# Fitting a minibinder to an ABC transporter substrate-binding protein

A site that mixes oily and polar groups poses a double problem: a binder must cover the aromatic and aliphatic side chains without stranding the amides and carboxylates between them. The target here, an ABC transporter substrate-binding protein from Bacillota, has such a surface.

Target sequence: MLFFAHSLNAEKKGVDLVNSMITKIDEIKEIGKSIDNKKTVYFELAESPTLYSFGTGVFLNEMIEIIGAENVLAEHDMWISISEENVIASDPDVIITNVDYIEAPVEEIKSRSGWENMKAVKNNDVYYVDNYASSHSNHNIITGLEQMARAIYPDIY

Starting binder, a helical design of 67 residues: LRAFLDGVMEALKNTPDLYDRADILEAALERVDEIEREQGGSSREFKMVRSIVEKMAYYLAVAIMLQ

Predicted complex (target, then binder):
Amino acid sequence: MLFFAHSLNAEKKGVDLVNSMITKIDEIKEIGKSIDNKKTVYFELAESPTLYSFGTGVFLNEMIEIIGAENVLAEHDMWISISEENVIASDPDVIITNVDYIEAPVEEIKSRSGWENMKAVKNNDVYYVDNYASSHSNHNIITGLEQMARAIYPDIY
Amino acid sequence: LRAFLDGVMEALKNTPDLYDRADILEAALERVDEIEREQGGSSREFKMVRSIVEKMAYYLAVAIMLQ
């Protein structure tokens, strides 16, 4: 009996989590639809020289679009490695990193030679977002989505 | 960690809209294993690739849940 009760409770918590995620995602999506002057975003998954990111078909790209922003790499498909020249040429409004194995990932980005003239770096629009901690803490996707939304559009979300 | 990643791969194979992500995740896990064998579990390259793959799997698990 107790094993079944624990199992049923875990399933219910899982369903409640999904419903909570859908509700919050829908709220942010409705706000994002109303944004006319969309900011452009570069989301960094790994630092130079690897420079790993993504285009379409990745859930993080859907989160960028839901917020009402544009991924500078949207012409690409799935996870990709790119050149610094491509990032610089795209001149994003906002840079987001979730790199968590470097002590100061935001400062590392801002200190890169040749990056200083991008809008995001000049305007200090470089943010760390903890969508998932390596410790597998109880951070949920909703907290990460909200962090991204507030970083990109601090006056709207 | 490895049990979670194996579970995500199996779930991807059973999720029509995300089926093709299973091969990508599998290749990424093989790369993590290679780097661990070559450089050990303390190397910066190992930590980088593991971090990417763990986050990849996490967001794929979320996408599966939202189907």
């Amino acid at each position: 009996m107790l094993f079944f009760a624990h199992s049923l409770n875990a399933e219910k918590k899982g369903v409640d989590l999904v419903n909570s995620m859908i509700t919050k995602i829908d709220e942010i999506k409705e706000i994002g639809k109303s944004i006319d002057n969309k900011k452009t975003v570069y989301f960094e998954l790994a630092e130079s020289p690897t420079l790993y990111s993504f285009g379409t078909g990745v859930f993080l790209n859907e989160m960028i679009e839901i917020i009402g922003a544009e991924n500078v790499l949207a012409e690409h498909d799935m996870w990709i490695s790119i050149s610094e020249e491509n990032v610089i040429a795209s001149d994003p409004d906002v840079i987001i990193t979730n790199v968590d194995y470097i002590e100061a990932p935001v400062e590392e980005i801002k200190s890169r030679s040749g990056w200083e003239n991008m809008k995001a770096v000049k305007n200090n629009d470089v943010y760390y977002v903890d969508n998932y901690a390596s410790s597998h803490s109880n951070h949920n996707i909703i907290t990460g989505l909200e962090q991204m939304a507030r970083a990109i559009y601090p006056d709207i979300y | 960690l490895r049990a979670f990643l194996d579970g995500v791969m199996e779930a991807l194979k059973n999720t029509p809209d995300l089926y093709d992500r299973a091969d990508i995740l599998e290749a990424a896990l093989e790369r993590v294993d290679e780097i661990e064998r070559e450089q050990g579990g303390s190397s910066r390259e190992f930590k980088m690739v593991r971090s990417i793959v763990e986050k990849m799997a996490y967001y794929l698990a979320v996408a599966i849940m939202l189907q």

Every structure and binding outcome below comes from prediction, and none has been measured. Each candidate is made from the working design, the best so far, and compared with it. Changes are always in the binder, which initially meets the target mainly through helix 3.

## I24->T and I52->P

Problem: What do threonine in helix 2 and proline in helix 3 do together?

Solution: The predicted effect is negative, and no reliable pose emerges. Binder I24 originally rests on target W79, and I52 on target Y52. Threonine offers less oily surface and proline disrupts helices, so either could be responsible.

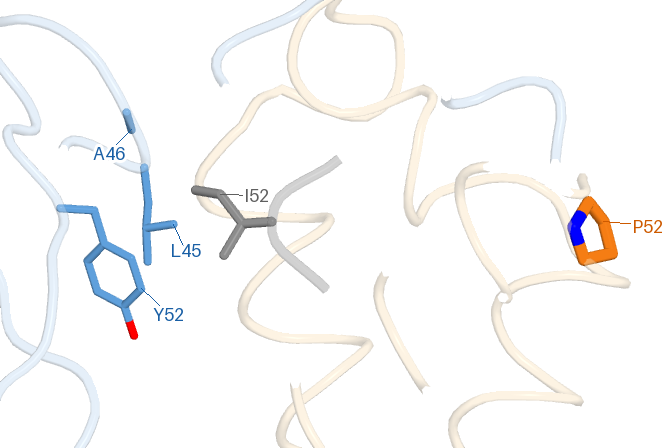
I52->P, overlaid on the earlier pose, with target L45, A46 and Y52; in close-ups the old side chain is gray, the new one orange and target residues blue. Only one of the repeated predictions is pictured each time, with dashes for its possible hydrogen bonds; the description keeps to bonds found in a majority of the models.

## L1->H and M56->L

Problem: How does the binder fare with histidine at its N-terminus and leucine in helix 3?

Solution: Computed binding goes down, leaving the pose uncertain. Binder L1 has no steady contact to lose, whereas M56 lies against target W79. Branched leucine may fit that ring less well, but this pair does not separate the changes.

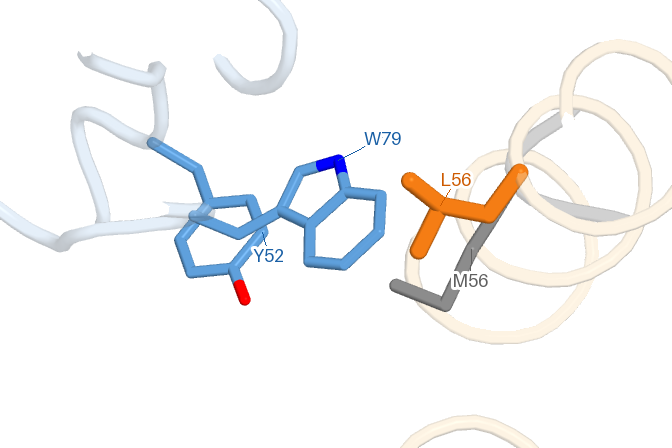
M56->L with target Y52 and W79.

## M48->I

Problem: What happens when isoleucine replaces this helix 3 methionine?

Solution: The candidate is expected to be a weaker binder and cannot be placed with confidence. Binder M48 reaches target A46, T50 and Y101. Isoleucine is shorter and branches beside the backbone, which suggests that this spot needs length and flexibility.

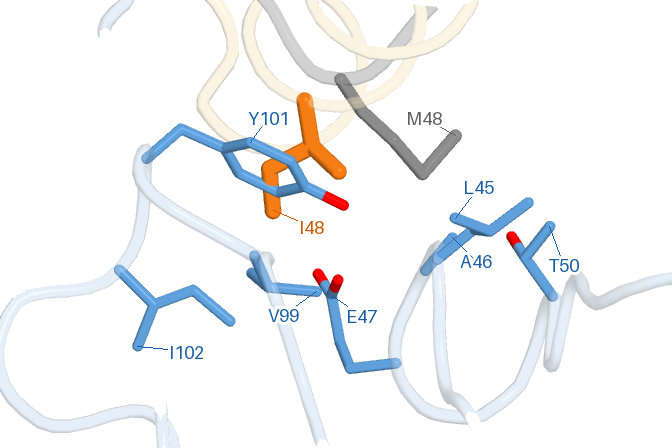
M48->I, overlaid on the earlier pose, with target A46, E47, T50 and Y101.

## I24->L and R44->H

Problem: What follows from leucine in helix 2 and histidine in helix 3?

Solution: The pair is predicted to be neutral and is not kept. Binder L24 only grazes target M78 and W79, where isoleucine sat against W79. H44 trades arginine's salt bridge with target E47 for a hydrogen bond, and adds contact with target Y101. Elsewhere, binder R21 leaves target W79 and binder M65 leaves target M21. Gains and losses may cancel.

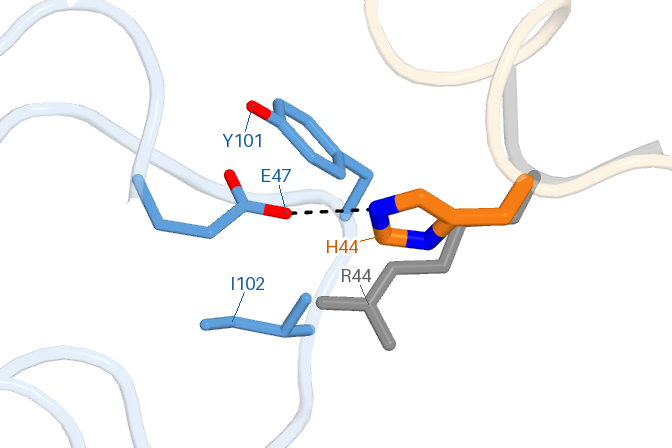
R44->H with target E47, Y101 and I102.

## L1->H

Problem: What does the N-terminal histidine do alone?

Solution: Computed binding stays about level, although the pose differs, and the change is dropped. Neither residue holds a steady target contact. This points to M56->L as the likelier cause of the earlier pair's decline.

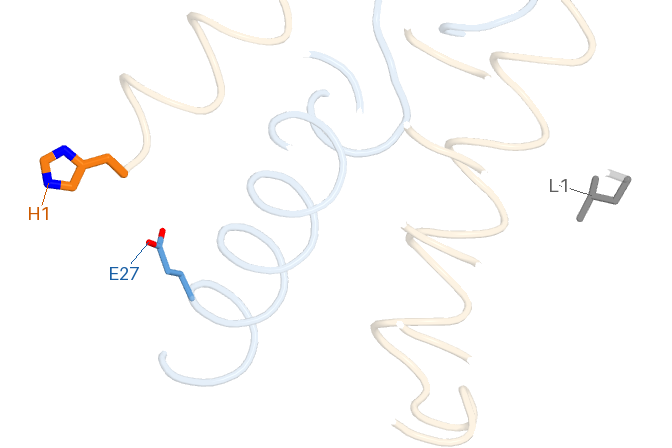
L1->H with target E27, the old binder overlaid on the new pose.

## K55->L

Problem: How does leucine compare with lysine midway along helix 3?

Solution: The modelled interface deteriorates, with no dependable pose. Binder K55 lies against target N98 and Y132, hydrogen-bonds to the N98 backbone and forms a salt bridge with target D100. Leucine's side chain can make neither polar interaction, so it probably leaves polar groups unpartnered.

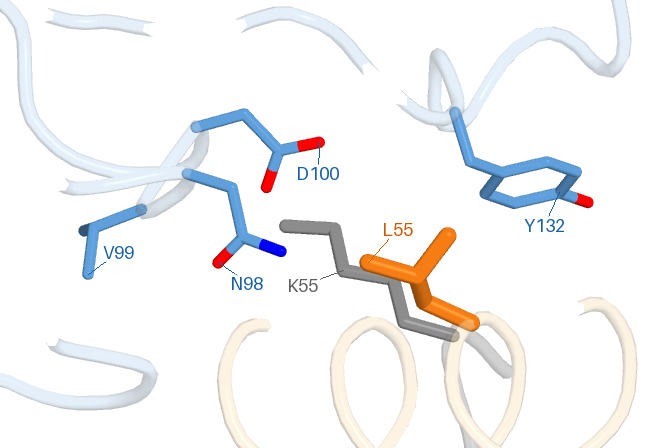
K55->L, overlaid on the earlier pose, with target N98, D100 and Y132.

## M56->F

Problem: What does an aromatic ring do at this helix 3 position?

Solution: The change is predicted to be deleterious, and the binder's placement becomes unclear. With both phenylalanine and leucine faring poorly, the contact with target W79 seems to depend on methionine's slim, adaptable shape as well as its oiliness.

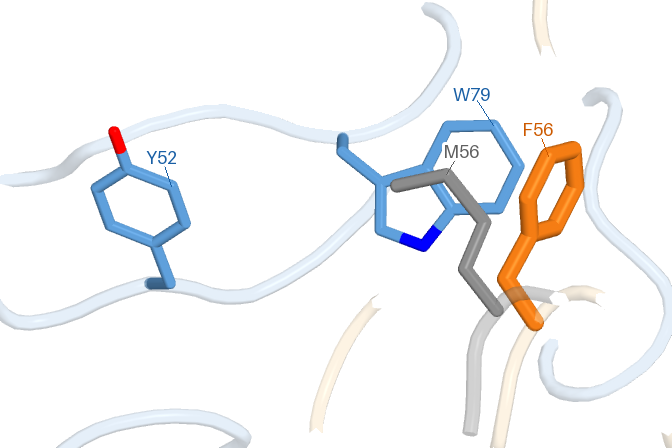
M56->F with target Y52 and W79.

## I52->F

Problem: What comes of exchanging this helix 3 isoleucine for phenylalanine?

Solution: Computed binding goes down, and no convincing pose remains. Binder I52 nestles against target Y52. Two rings could stack in principle, but the larger side chain may lack room here.

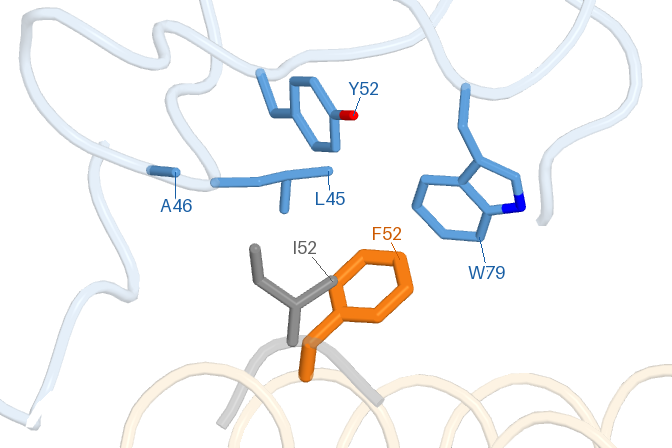
I52->F with target L45, A46, Y52 and W79.

## K55->R and Y59->L

Problem: How do arginine and leucine behave one turn apart in helix 3?

Solution: A weaker binder is expected, without a trustworthy pose. Arginine preserves the charge of binder K55. Leucine removes the ring and hydroxyl of binder Y59, which touches target F59, L60, N131 and I141 and hydrogen-bonds to N131. That looks the greater loss, though neither change is isolated.

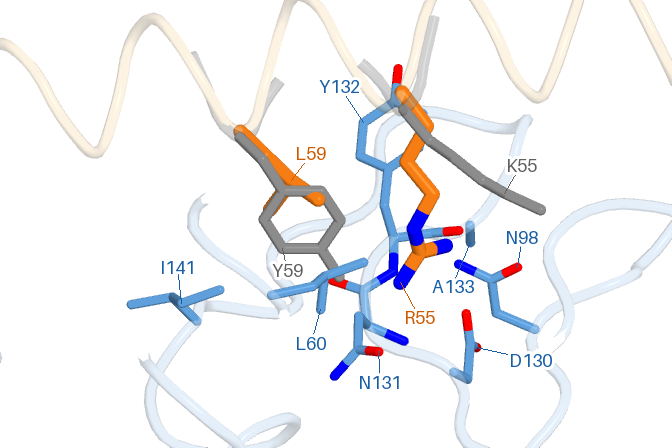
K55->R and Y59->L, overlaid on the earlier pose, with target L60, N98, N131, Y132 and I141.

## K55->Q and Y58->F

Problem: What is the effect of glutamine and phenylalanine in helix 3?

Solution: The predicted effect is negative, and the pose is unresolved. Glutamine cannot keep lysine's salt bridge with target D100. Binder Y58 leans on target Y132 and hydrogen-bonds to the backbone of target I141, presumably through the hydroxyl that phenylalanine lacks. Either change could account for the result.

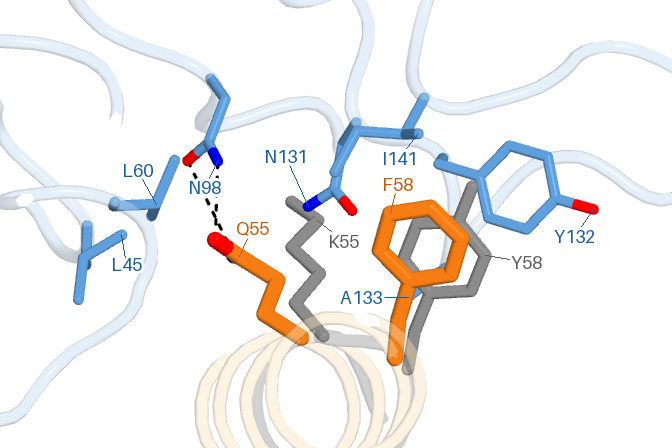
K55->Q and Y58->F with target N98, N131, Y132 and I141.

## K47->R and K55->R

Problem: What happens when two helix 3 lysines become arginines?

Solution: The modelled interface holds about steady, so the starting binder remains the working design. Binder R47 hydrogen-bonds to the backbone of target Y101, a residue lysine only brushes. R55 loses the salt bridge with target D100 but hydrogen-bonds to target L45, N98 and Y132. Arginine thus seems acceptable at 55, casting further suspicion on Y59->L, unless R47 is compensating.

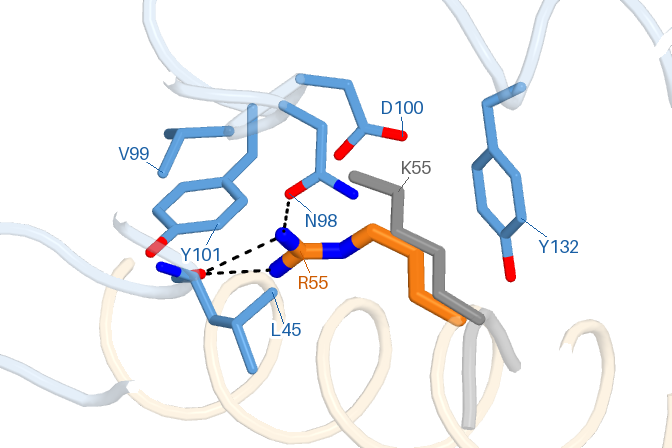
K55->R with target L45, N98, D100 and Y132.

## M9->I

Problem: How does isoleucine compare with methionine in helix 1?

Solution: Computed binding goes up, and this candidate becomes the working design. Neither residue touches the target steadily, so the contacts do not explain the gain.

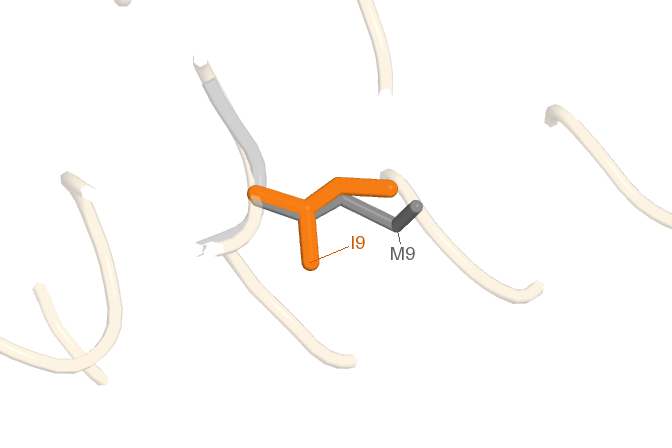
M9->I, with no target residue close enough to draw.

## R2->Q and M48->R

Problem: What do glutamine in helix 1 and arginine in helix 3 do together?

Solution: The modelled interface improves greatly, and both changes are carried forward. Binder R48 keeps methionine's contacts with target A46, T50 and Y101, while adding a salt bridge with target E47 and hydrogen bonds to the E47 and T50 backbones. Its long stem and charged tip appear to suit this loop. Q2 lightly touches target T50 and Y52, where R2 had no steady contact.

The pose also shifts, bringing in helix 1: binder L5, I9 and K13 meet target Y52, W79 and M78, respectively. Binder I24 leaves target W79, and hydrogen bonds from binder R21 to target G57 and binder S51 to target D100 disappear. R48 has the more visible role, but the credit belongs to the pair.

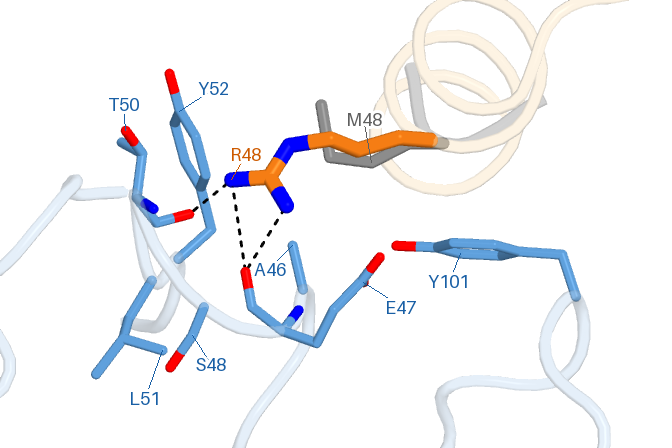
M48->R with target A46, E47, T50, Y52 and Y101.

## R21->A

Problem: What happens when this helix 2 arginine is trimmed to alanine?

Solution: A far weaker binder is expected, with no credible pose. In the working design, binder R21 lies against target M78, which alanine is probably too short to reach. That contact alone hardly explains so large a drop; arginine may also support the binder's own fold.

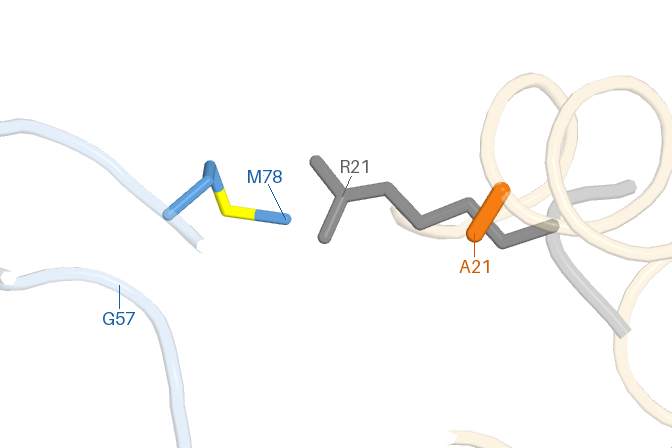
R21->A with target G57 and M78.

## L12->E

Problem: What does glutamate do in place of this helix 1 leucine?

Solution: The change is predicted to be beneficial and joins the working design. Binder L12 only skims target M78 and W79, whereas E12 settles against M78 and hydrogen-bonds to W79. Tryptophan's ring NH is a plausible partner for the carboxylate, showing how a polar residue can suit an oily neighborhood.

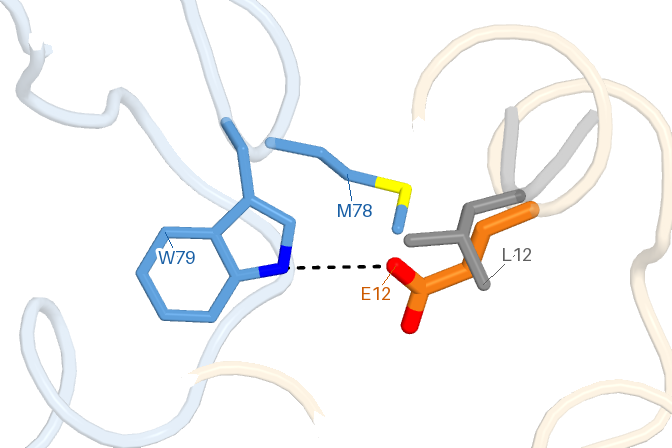
L12->E with target M78 and W79.

## L5->V

Problem: How does the smaller valine fare in helix 1?

Solution: The predicted effect is neutral, and leucine stays. Both side chains rest on target Y52, so this contact apparently tolerates a modest difference in size.

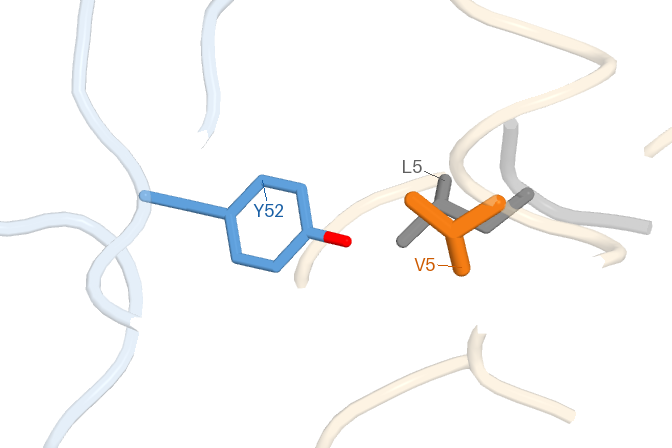
L5->V with target Y52.

## K13->F

Problem: What follows when a helix 1 lysine becomes phenylalanine?

Solution: The modelled interface deteriorates. Binder K13 lies along target M78, but F13 meets target D77, an acidic residue ill matched to an oily ring. Binder E12 loses its contacts with target M78 and W79, and R48 loses its hydrogen bond to the target E47 backbone. The ring seems to unsettle interactions beyond its own.

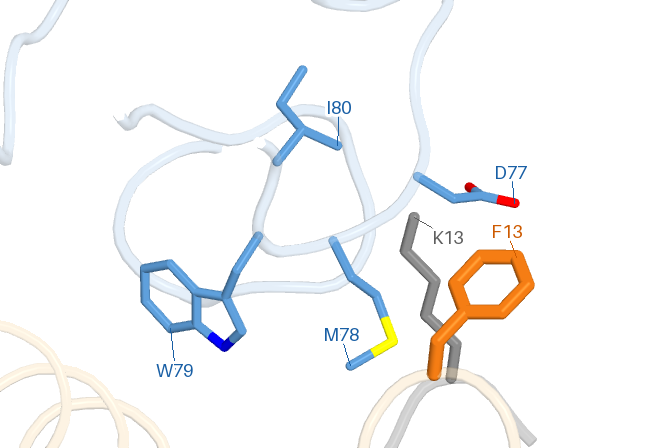
K13->F with target D77, M78, W79 and I80.

## V62->L

Problem: What does one extra carbon do at this helix 3 position?

Solution: Computed binding goes down. Like valine, binder L62 touches target F59 and I141, but binder Y58 and Y59 both lose I141, with Y59 gaining target F59 and M63 instead. The added bulk may nudge the tyrosines away from I141.

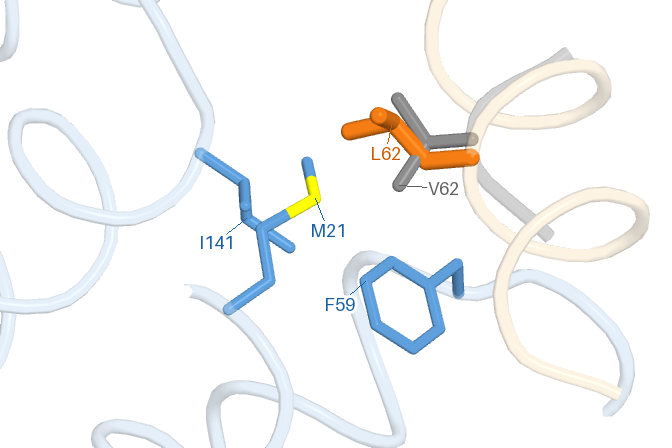
V62->L with target M21, F59 and I141.

## K55->N

Problem: How does asparagine compare with lysine in helix 3?

Solution: The candidate is expected to be a stronger binder, and the change is kept. In the working design, binder K55 hydrogen-bonds to target N98 and touches Y132, but already lacks its salt bridge with D100. N55 hydrogen-bonds to target N98 and N131 and fits against L45 and A133. A compact amide seems well matched to the target's two asparagines.

Elsewhere, binder S51 gains a hydrogen bond to target N131, and binder Y59 gains target F59 and M63. Binder I9 loses target W79, and E54 loses target Y132.

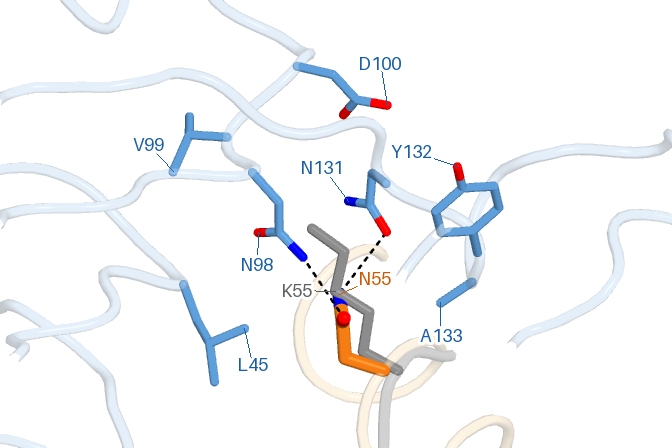
K55->N with target L45, N98, N131, Y132 and A133.

## The resulting design

The best design overall carries R2->Q, M9->I, L12->E, M48->R and K55->N. It is predicted to bind far better than the start, with a confidently modelled interface.

Final sequence: LQAFLDGVIEAEKNTPDLYDRADILEAALERVDEIEREQGGSSREFKRVRSIVENMAYYLAVAIMLQ

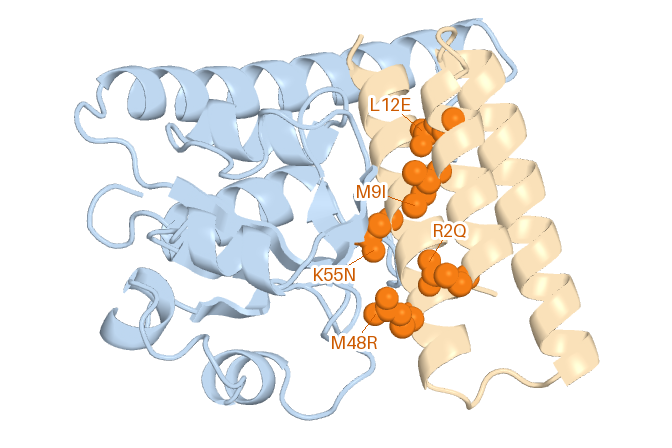
The whole final complex, with the target pale blue, the binder pale orange and side chains that differ from the start as orange spheres.

## What this target wants from a binder

The predictions favor an interface carried by helix 3, with two polar anchors. Binder position 48 suits a long, flexible side chain, with arginine, introduced alongside Q2, engaging target E47 and the nearby backbone. Position 55 suits a hydrogen-bonding residue, preferably asparagine, facing target N98 and N131.

Around these, they favor closely fitted packing: binder I52 on target A46 and Y52, M56 on target W79, and Y58, Y59 and a small V62 around target I141. Binder M65 and L66 extend the oily contact to target M21 and its neighbors, though neither is varied here. From the other helices, binder Q2, L5 and I9 meet target Y52, E12 hydrogen-bonds to target W79, and R21 lies against target M78.

The predictions argue against phenylalanine at binder positions 13, 52 or 56, leucine at 55 or 62, isoleucine at 48 and alanine at 21. Proline at 52 and leucine at 56 or 59 are also suspect, although each is tried only in a pair. Matching shape and hydrogen-bond partners appears to serve this site better than adding oily bulk.